# Substitutions in a minibinder against CDP-diacylglycerol pyrophosphatase

The target is CDP-diacylglycerol pyrophosphatase from Burkholderiaceae, possibly a single domain of it.

Target sequence: MRVTIRTTTIPGAPDRAALHRAAVYLNTEEDASPLMVSAWSQREPEAFLAAQRWARNHAYQVSNPRNGTYYGGRTAR

Starting minibinder: SMRDKLLKEAFRIYQQAMDLVENGDVTDENVDVLAKKLKKVIKRSKDKKARKAMKNGLKAIEAMPSNDSPDEIEDNLIDAFDDVLEELLQ

Structure prediction before any mutation:
């Protein structure tokens, strides 16, 4: 099964850092609730990698046809 | 911080790698461009652990067998960057 990882960012302010969160969605559902949502992180790669690791551990293939968030369908990484 | 800066730079290169995979553009030339960008980040790094992590990723990218299938090449490229980012996050 294929999933897409989407990152949500709360913009920062002069007195606080931006916060990032990544979520895993099934590609076949237009209005789906996410399968998984990462913790909020001040480091975008940390949020993204948490979602990617979750997807790999659950044997999903990660794809995003237009923004380069594709991941192959390997398990146990 | 220096680690956060290196993390952002490596993540940007990782996103370019993901773009190549998504577009079916993983060629020797395009992989070389990614490798060169990673080399520049390594050259500027003063963080010993970060340098080692990025050098390991570069070595993996440069060692990819030419007779692997396109899917194996794509997976190995992404895996190399996953490993780099994982180390930089520590």
């Amino acid at each position: 099964m294929r999933v897409t990882i989407r990152t949500t960012t709360i913009p920062g302010a002069p007195d606080r850092a931006a916060l990032h969160r990544a979520a895993v969605y099934l590609n076949t559902e237009e209005d789906a609730s996410p399968l998984m949502v990462s913790a909020w992180s001040q480091r975008e790669p940390e949020a993204f990698l948490a979602a990617q690791r979750w997807a790999r551990n659950h044997a999903y293939q990660v794809s995003n046809p237009r923004n380069g968030t594709y991941y192959g369908g390997r398990t146990a990484r | 911080s220096m680690r956060d800066k290196l993390l952002k730079e490596a993540f940007r290169i990782y996103q370019q790698a993901m773009d190549l995979v998504e577009n079916g553009d993983v060629t020797d030339e395009n992989v070389d461009v990614l490798a060169k960008k990673l080399k520049k980040v390594i050259k500027r790094s003063k963080d010993k652990k970060a340098r080692k992590a990025m050098k390991n990723g570069l070595k993996a990218i440069e060692a990819m067998p030419s007779n692997d299938s396109p899917d194996e090449i794509e997976d190995n490229l992404i895996d190399a960057f996953d490993d780099v980012l994982e180390e930089l996050l520590q």

Every structure and binding outcome described here comes from computation, and none from experimental measurement.

(1) The first mutant changes binder Ile78 to Gln and Glu86 to Gln, and predicted binding is far weaker. No reliable pose emerges. In the starting design, both lie on helix 4: Ile78 only grazes target Gln52 and Tyr71, while Glu86 packs against Leu49 and forms a salt bridge with Arg53. Losing that charge pair may matter, but the two substitutions cannot be separated.

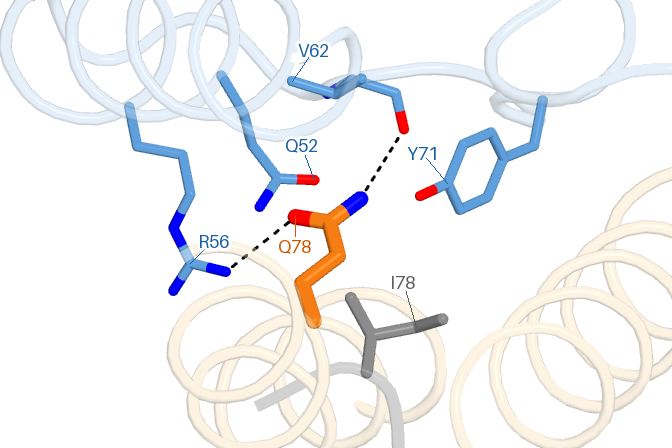
Ile78 to Gln near target Gln52, Arg56, Val62 and Tyr71, with the old side chain gray, the new one orange and target residues blue. Only one of the repeated predictions is pictured each time, with dashes for its possible hydrogen bonds; a bond that most other predictions lack is treated as absent in the text.

(2) Changing Leu85 to Asn, also on binder helix 4, makes the modelled interface deteriorate severely. The leucine rests against target Leu49, whereas the mutant cannot be placed with confidence. A short polar amide is probably a poor partner for this hydrophobic side chain.

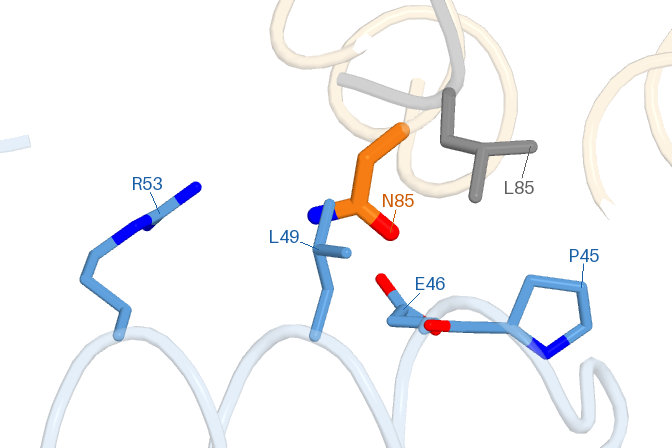
Leu85 to Asn, overlaid on the earlier pose, with target Pro45, Glu46, Leu49 and Arg53.

(3) With Leu7 to Trp on binder helix 1, predicted affinity falls sharply. Leu7 lies against target Arg43 and Pro45, and the mutant has no dependable binding mode. Tryptophan is also hydrophobic, so its bulk is the likelier difficulty.

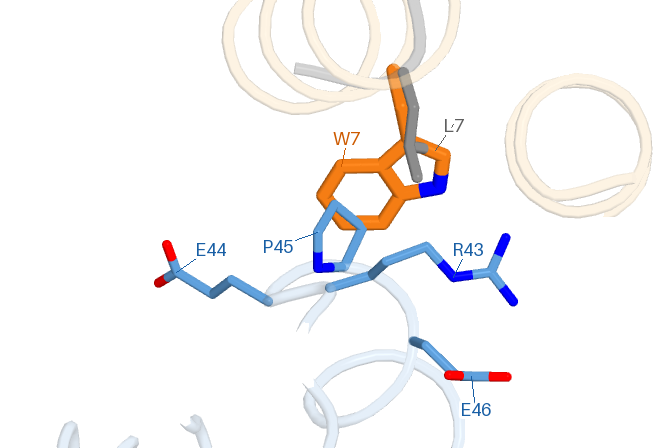
Leu7 to Trp, overlaid on the earlier pose, with target Arg43, Glu44, Pro45 and Glu46.

(4) Binder Leu7 to Arg together with Met18 to Lys gives much weaker predicted binding. The pose becomes uncertain. Both substitutions put positive charge where helix 1 offers nonpolar packing, Leu7 against target Arg43 and Pro45, and Met18 against Phe48 and Thr69. Either could be responsible.

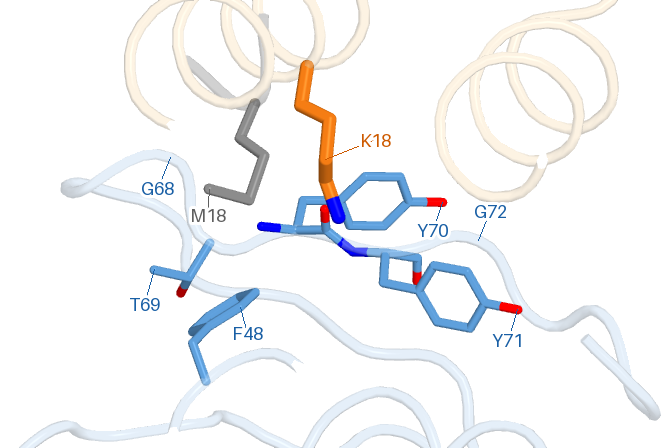
Met18 to Lys, overlaid on the earlier pose, with target Phe48, Thr69, Tyr70 and neighbours.

(5) Asp82 to Lys on binder helix 4 leaves predicted affinity essentially unchanged. The aspartate hydrogen-bonds to target Gln52 and pairs with Arg56, while the lysine merely brushes Leu49 and Arg56. The binder shifts, and its Glu22 gains a salt bridge with target Arg2, which may compensate. The acid at position 82 appears dispensable, but the starting sequence remains the best design so far.

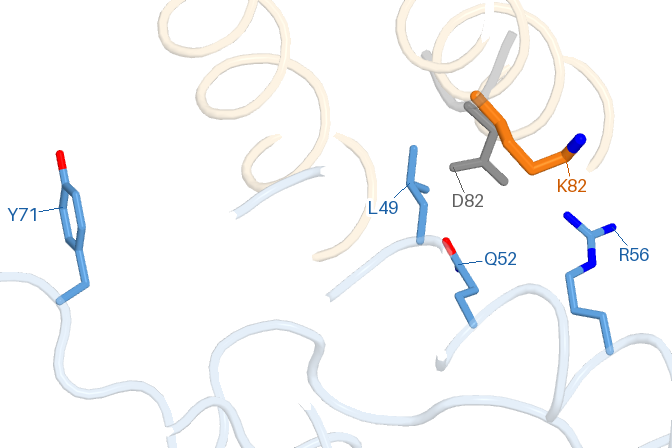
Asp82 to Lys with target Leu49, Gln52, Arg56 and Tyr71.

(6) Shortening Glu22 to Asp on binder helix 1 makes little difference to predicted binding. Glu22 packs against target loop residues Asn64 and Tyr70, and in a shifted pose the aspartate meets Asn64 and Asn67. One loop contact seems to stand in for another, and the substitution is not kept.

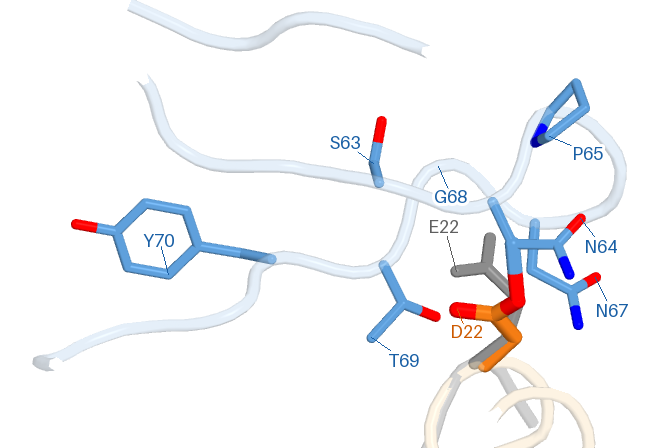
Glu22 to Asp with target Asn64, Asn67, Tyr70 and neighbours.

(7) When binder Ile78 to Thr is combined with Asp82 to Ser, the modelled interface improves. The pose moves, and the hydrogen bond and salt bridge of Asp82 give way to light contact between the serine and target Leu49 and Gln52. Thr78 is similarly marginal, near Gln52 and Arg56. Smaller side chains may let helix 4 settle better, although neither can be credited alone. This mutant becomes the best design so far.

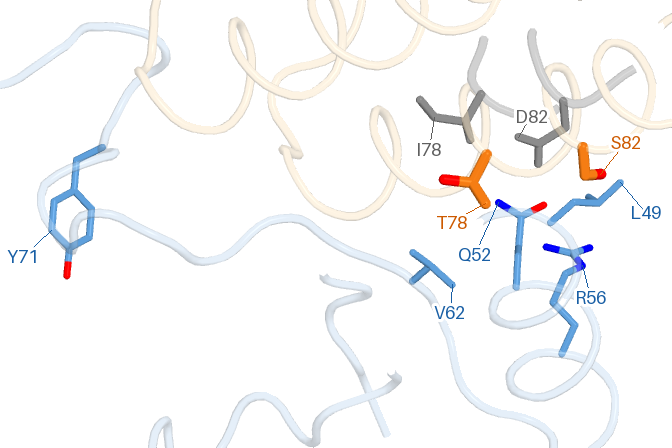
Asp82 to Ser and Ile78 to Thr with target Leu49, Gln52, Arg56, Val62 and Tyr71.

(8) Predicted affinity drops steeply with binder Phe11 to Trp and Glu86 to Pro. No convincing complex forms in the model. Phe11, on helix 1, packs against target Glu44, Pro45 and Phe48, where a larger ring may not fit. Proline at 86 removes the acid that pairs with target Arg53 and could also distort helix 4, so the cause is ambiguous.

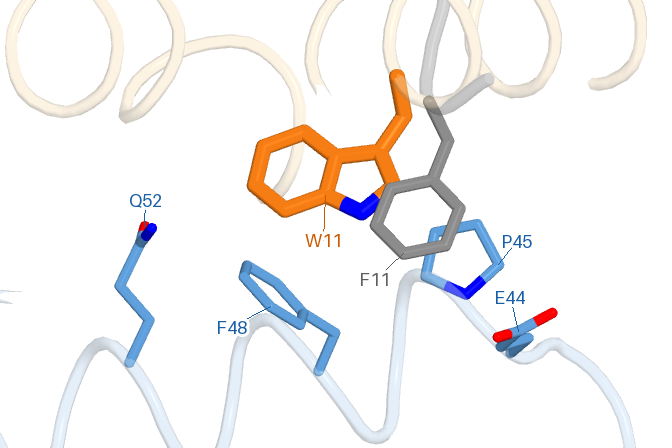
Phe11 to Trp, overlaid on the earlier pose, with target Glu44, Pro45, Phe48 and Gln52.

(9) Asp19 to Tyr on binder helix 1 makes predicted binding stronger. The aspartate only skims target Asn64, and the tyrosine has no persistent target contact, so the effect is presumably indirect. Binder Glu22 gains hydrogen bonds to target Asn67, including one between backbones, and binder Pro65 gains a backbone hydrogen bond with target Arg74. Tyr19 joins Thr78 and Ser82 in the best design so far.

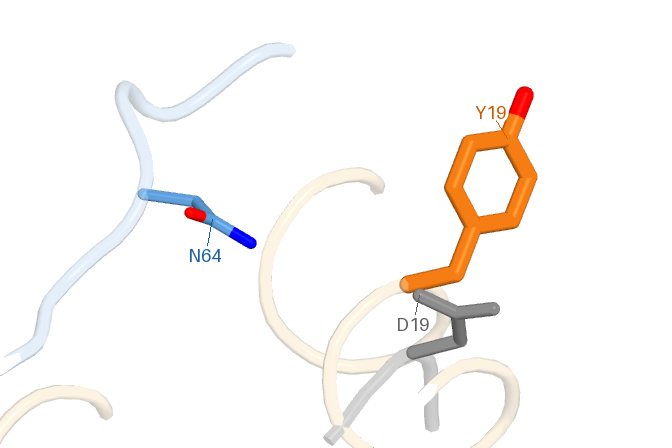
Asp19 to Tyr with target Asn64.

(10) With Asp28 to Tyr on binder helix 2, the modelled interface deteriorates. Neither residue touches the target consistently, so local contacts do not explain the result. The pose nevertheless shifts, adding hydrogen bonds to target Gln52 but breaking those between binder Glu22 and target Asn67.

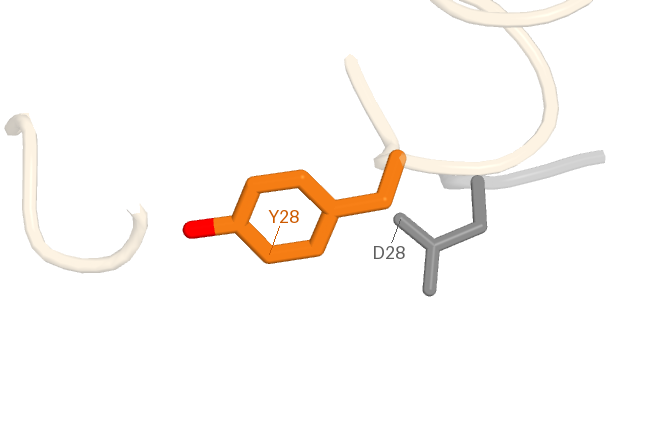
Asp28 to Tyr, with the old binder overlaid on the new pose and no target residue close enough to draw.

(11) Replacing binder Phe11 with Pro weakens predicted binding drastically. The packing on target Glu44, Pro45 and Phe48 gives way to an unreliable pose. Proline lacks both the aromatic surface and the backbone amide hydrogen that a helix needs, and either loss could contribute.

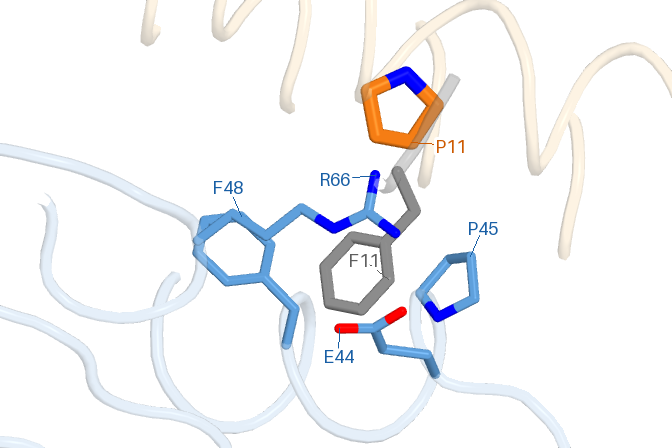
Phe11 to Pro with target Glu44, Pro45, Phe48 and Arg66.

(12) The milder substitution of binder Phe11 to Leu also brings a large fall in predicted affinity. Again no pose is trustworthy. Because leucine is hydrophobic and suits helices, the patch formed by target Glu44, Pro45 and Phe48 appears to need the size or flat aromatic face of phenylalanine.

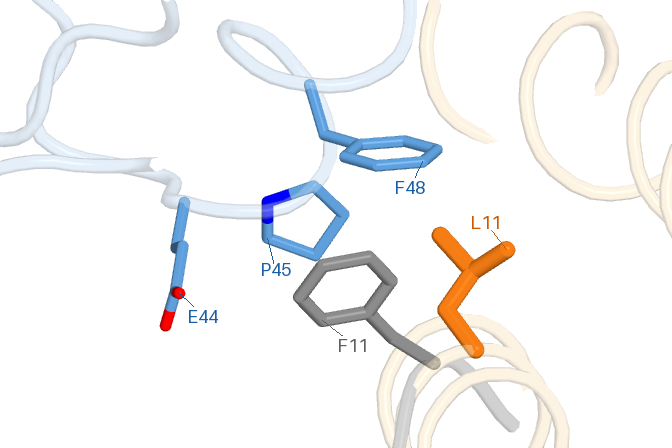
Phe11 to Leu, overlaid on the earlier pose, with target Glu44, Pro45 and Phe48.

(13) Asp75 to Tyr on binder helix 4 causes the modelled interface to deteriorate greatly. The aspartate forms a salt bridge with target Arg2, whereas the tyrosine makes only glancing contact with Arg56. The binder moves and loses its hydrogen bonds to target Asn67 and Arg74. A small acid probably suits this arginine-rich surface better than a neutral ring.

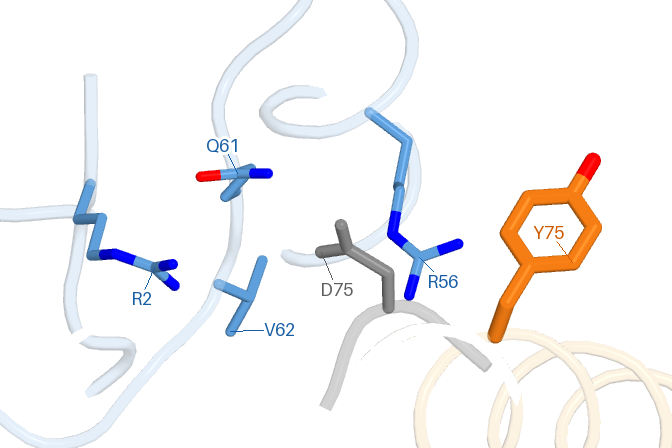
Asp75 to Tyr with target Arg2, Arg56, Gln61 and Val62.

(14) Predicted binding is far weaker for the mutant carrying binder Asn67 to Thr and Leu89 to Asn. Its placement is uncertain. Binder Asn67, in a loop, scarcely reaches target Gly73, while Leu89 at the end of helix 4 packs against target Arg43 and Glu46. Loss of the leucine is the more plausible cause, though it is not tested alone.

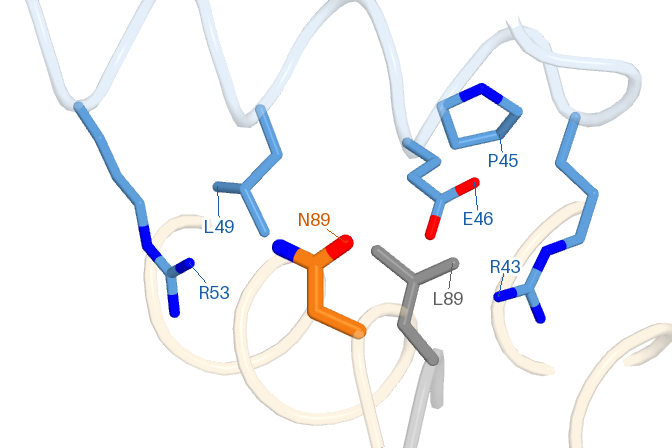
Leu89 to Asn, overlaid on the earlier pose, with target Arg43, Glu46, Leu49 and neighbours.

(15) Binder Asp28 to Leu with Pro65 to Leu lowers predicted affinity substantially. Position 28 remains out of steady contact, and position 65, on helix 3, loses its backbone hydrogen bond with target Arg74. In the shifted pose, binder Glu22 releases target Asn67 and binder Pro70 leaves target Arg66. Weaker engagement of this target loop may explain the loss, with either substitution contributing.

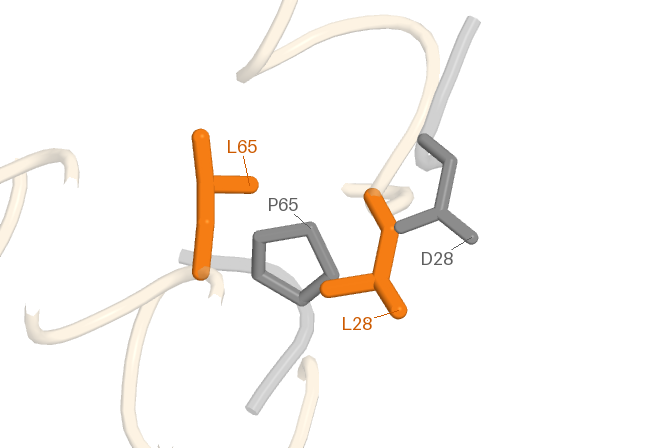
Pro65 to Leu and Asp28 to Leu, with the old binder overlaid on the new pose and no target residue close enough to draw.

(16) Binder Glu22 to Asp is tried again, and this time predicted binding is weaker. Glu22 now packs on target Asn64 and Asn67, hydrogen-bonds to Asn67, and makes backbone bonds with Asn67 and Gly68. The aspartate only grazes Asn64 and Tyr70 in a displaced pose. The extra length of glutamate seems to matter once these bonds exist, which would explain the neutral result in mutant 6.

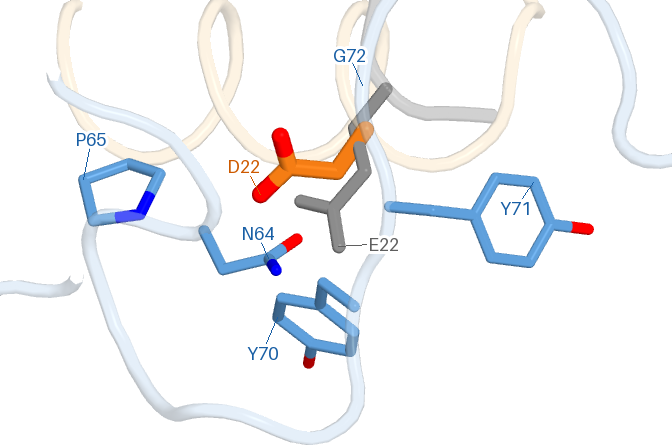
Glu22 to Asp, with the old binder overlaid on the new pose, beside target Asn64, Tyr70 and neighbours.

(17) Predicted affinity falls when binder loop residue Asp68 is changed to Thr. The aspartate lightly touches target Gly72 and Gly73, and the threonine keeps no steady contact. So small a local difference explains little, but the pose also shifts and loses backbone hydrogen bonds to target Asn67 and Arg74.

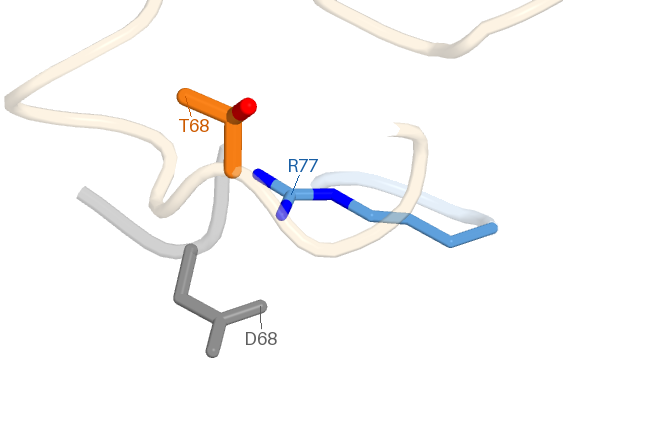
Asp68 to Thr, with the old binder overlaid on the new pose, beside target Arg77.

(18) Pairing binder Glu22 to Asp with Glu74 to Met makes the modelled interface deteriorate. Asp22 hydrogen-bonds to target Asn64 but lacks the links to Asn67 and Gly68. Glu74, on helix 4, packs on target Ser63, bonds to the Asn64 backbone and pairs with Arg66, while methionine only packs on Asn64. Binder Asp71 also loses its salt bridge with Arg66. Since Asp22 alone is already unfavorable here, the cost of Met74 is uncertain.

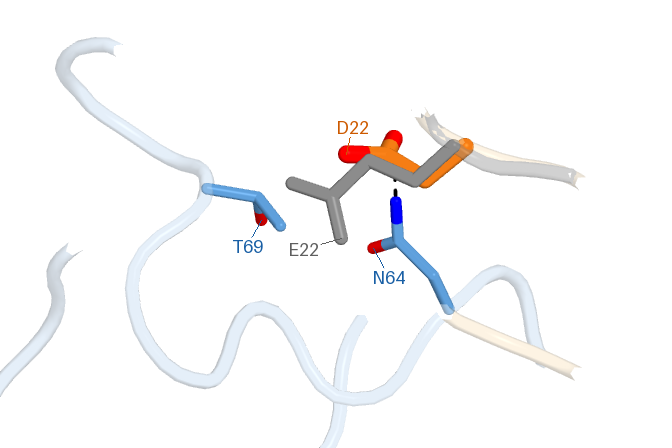
Glu22 to Asp, with the old binder overlaid on the new pose, beside target Asn64 and Thr69.

(19) With Tyr14 to Gln on binder helix 1, predicted affinity rises. The tyrosine packs on target Phe48, whereas the glutamine hydrogen-bonds to Gln52, and neighbouring binder Gln15 takes up contact with Phe48. Binder Glu22 trades a hydrogen bond to target Asn67 for one to Asn64, and binder Asp71 gains one to Gln61, although the backbone bond to target Arg74 disappears. The slimmer amide may provide a polar partner while leaving Phe48 covered. The substitution is retained.

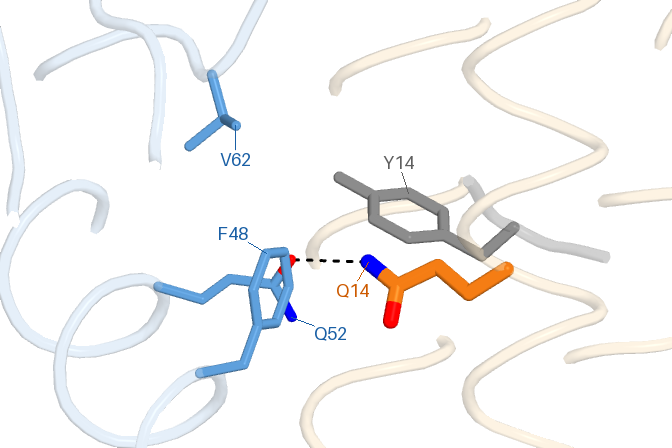
Tyr14 to Gln with target Phe48, Gln52 and Val62.

This last mutant is the best overall, carrying Tyr14 to Gln, Asp19 to Tyr, Ile78 to Thr and Asp82 to Ser. Its interface is modelled with confidence, and its predicted binding is far stronger than that of the starting design.

Final sequence: SMRDKLLKEAFRIQQQAMYLVENGDVTDENVDVLAKKLKKVIKRSKDKKARKAMKNGLKAIEAMPSNDSPDEIEDNLTDAFSDVLEELLQ

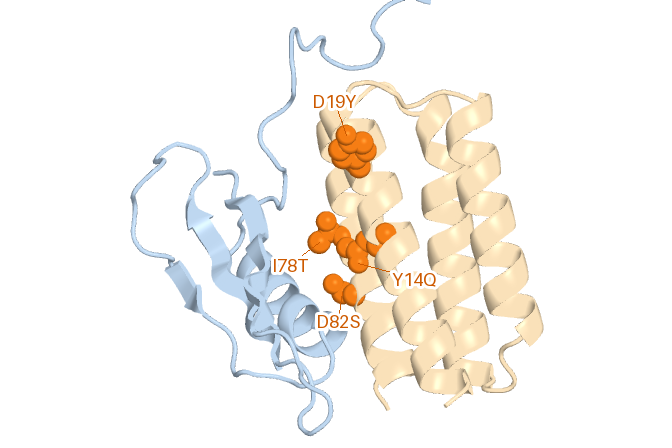
The final complex, with the target pale blue, the binder pale orange and side chains that differ from the start as orange spheres.

The predictions favor hydrophobic packing by binder helices 1 and 4 on the target surface from Arg43 to Leu49. Single substitutions support phenylalanine at binder position 11, against target Pro45 and Phe48, and leucines at 7 and 85, against Pro45 and Leu49 respectively. Leu89 extends this patch, though its evidence comes from a double mutant.

Beside the patch, the models favor acids facing the target's arginines. In the final complex, binder Asp68 pairs with Arg74, Asp71 with Arg2 and Arg66, Glu74 with Arg66, Asp75 and Asp79 with Arg56, and Asp83 and Glu86 with Arg53. Of these, only Asp68 and Asp75 are tested singly. Around target Gln52, neutral polar residues are preferred: glutamine at binder position 14, and threonine and serine together at 78 and 82. Glutamate at 22 holds the target loop at Asn64 and Asn67, and tyrosine at 19 appears to help indirectly.

The predictions argue against tryptophan at binder position 7, leucine or proline at 11, asparagine at 85, tyrosine at 28 or 75, threonine at 68, and shortening Glu22 once it is bonded to the target loop.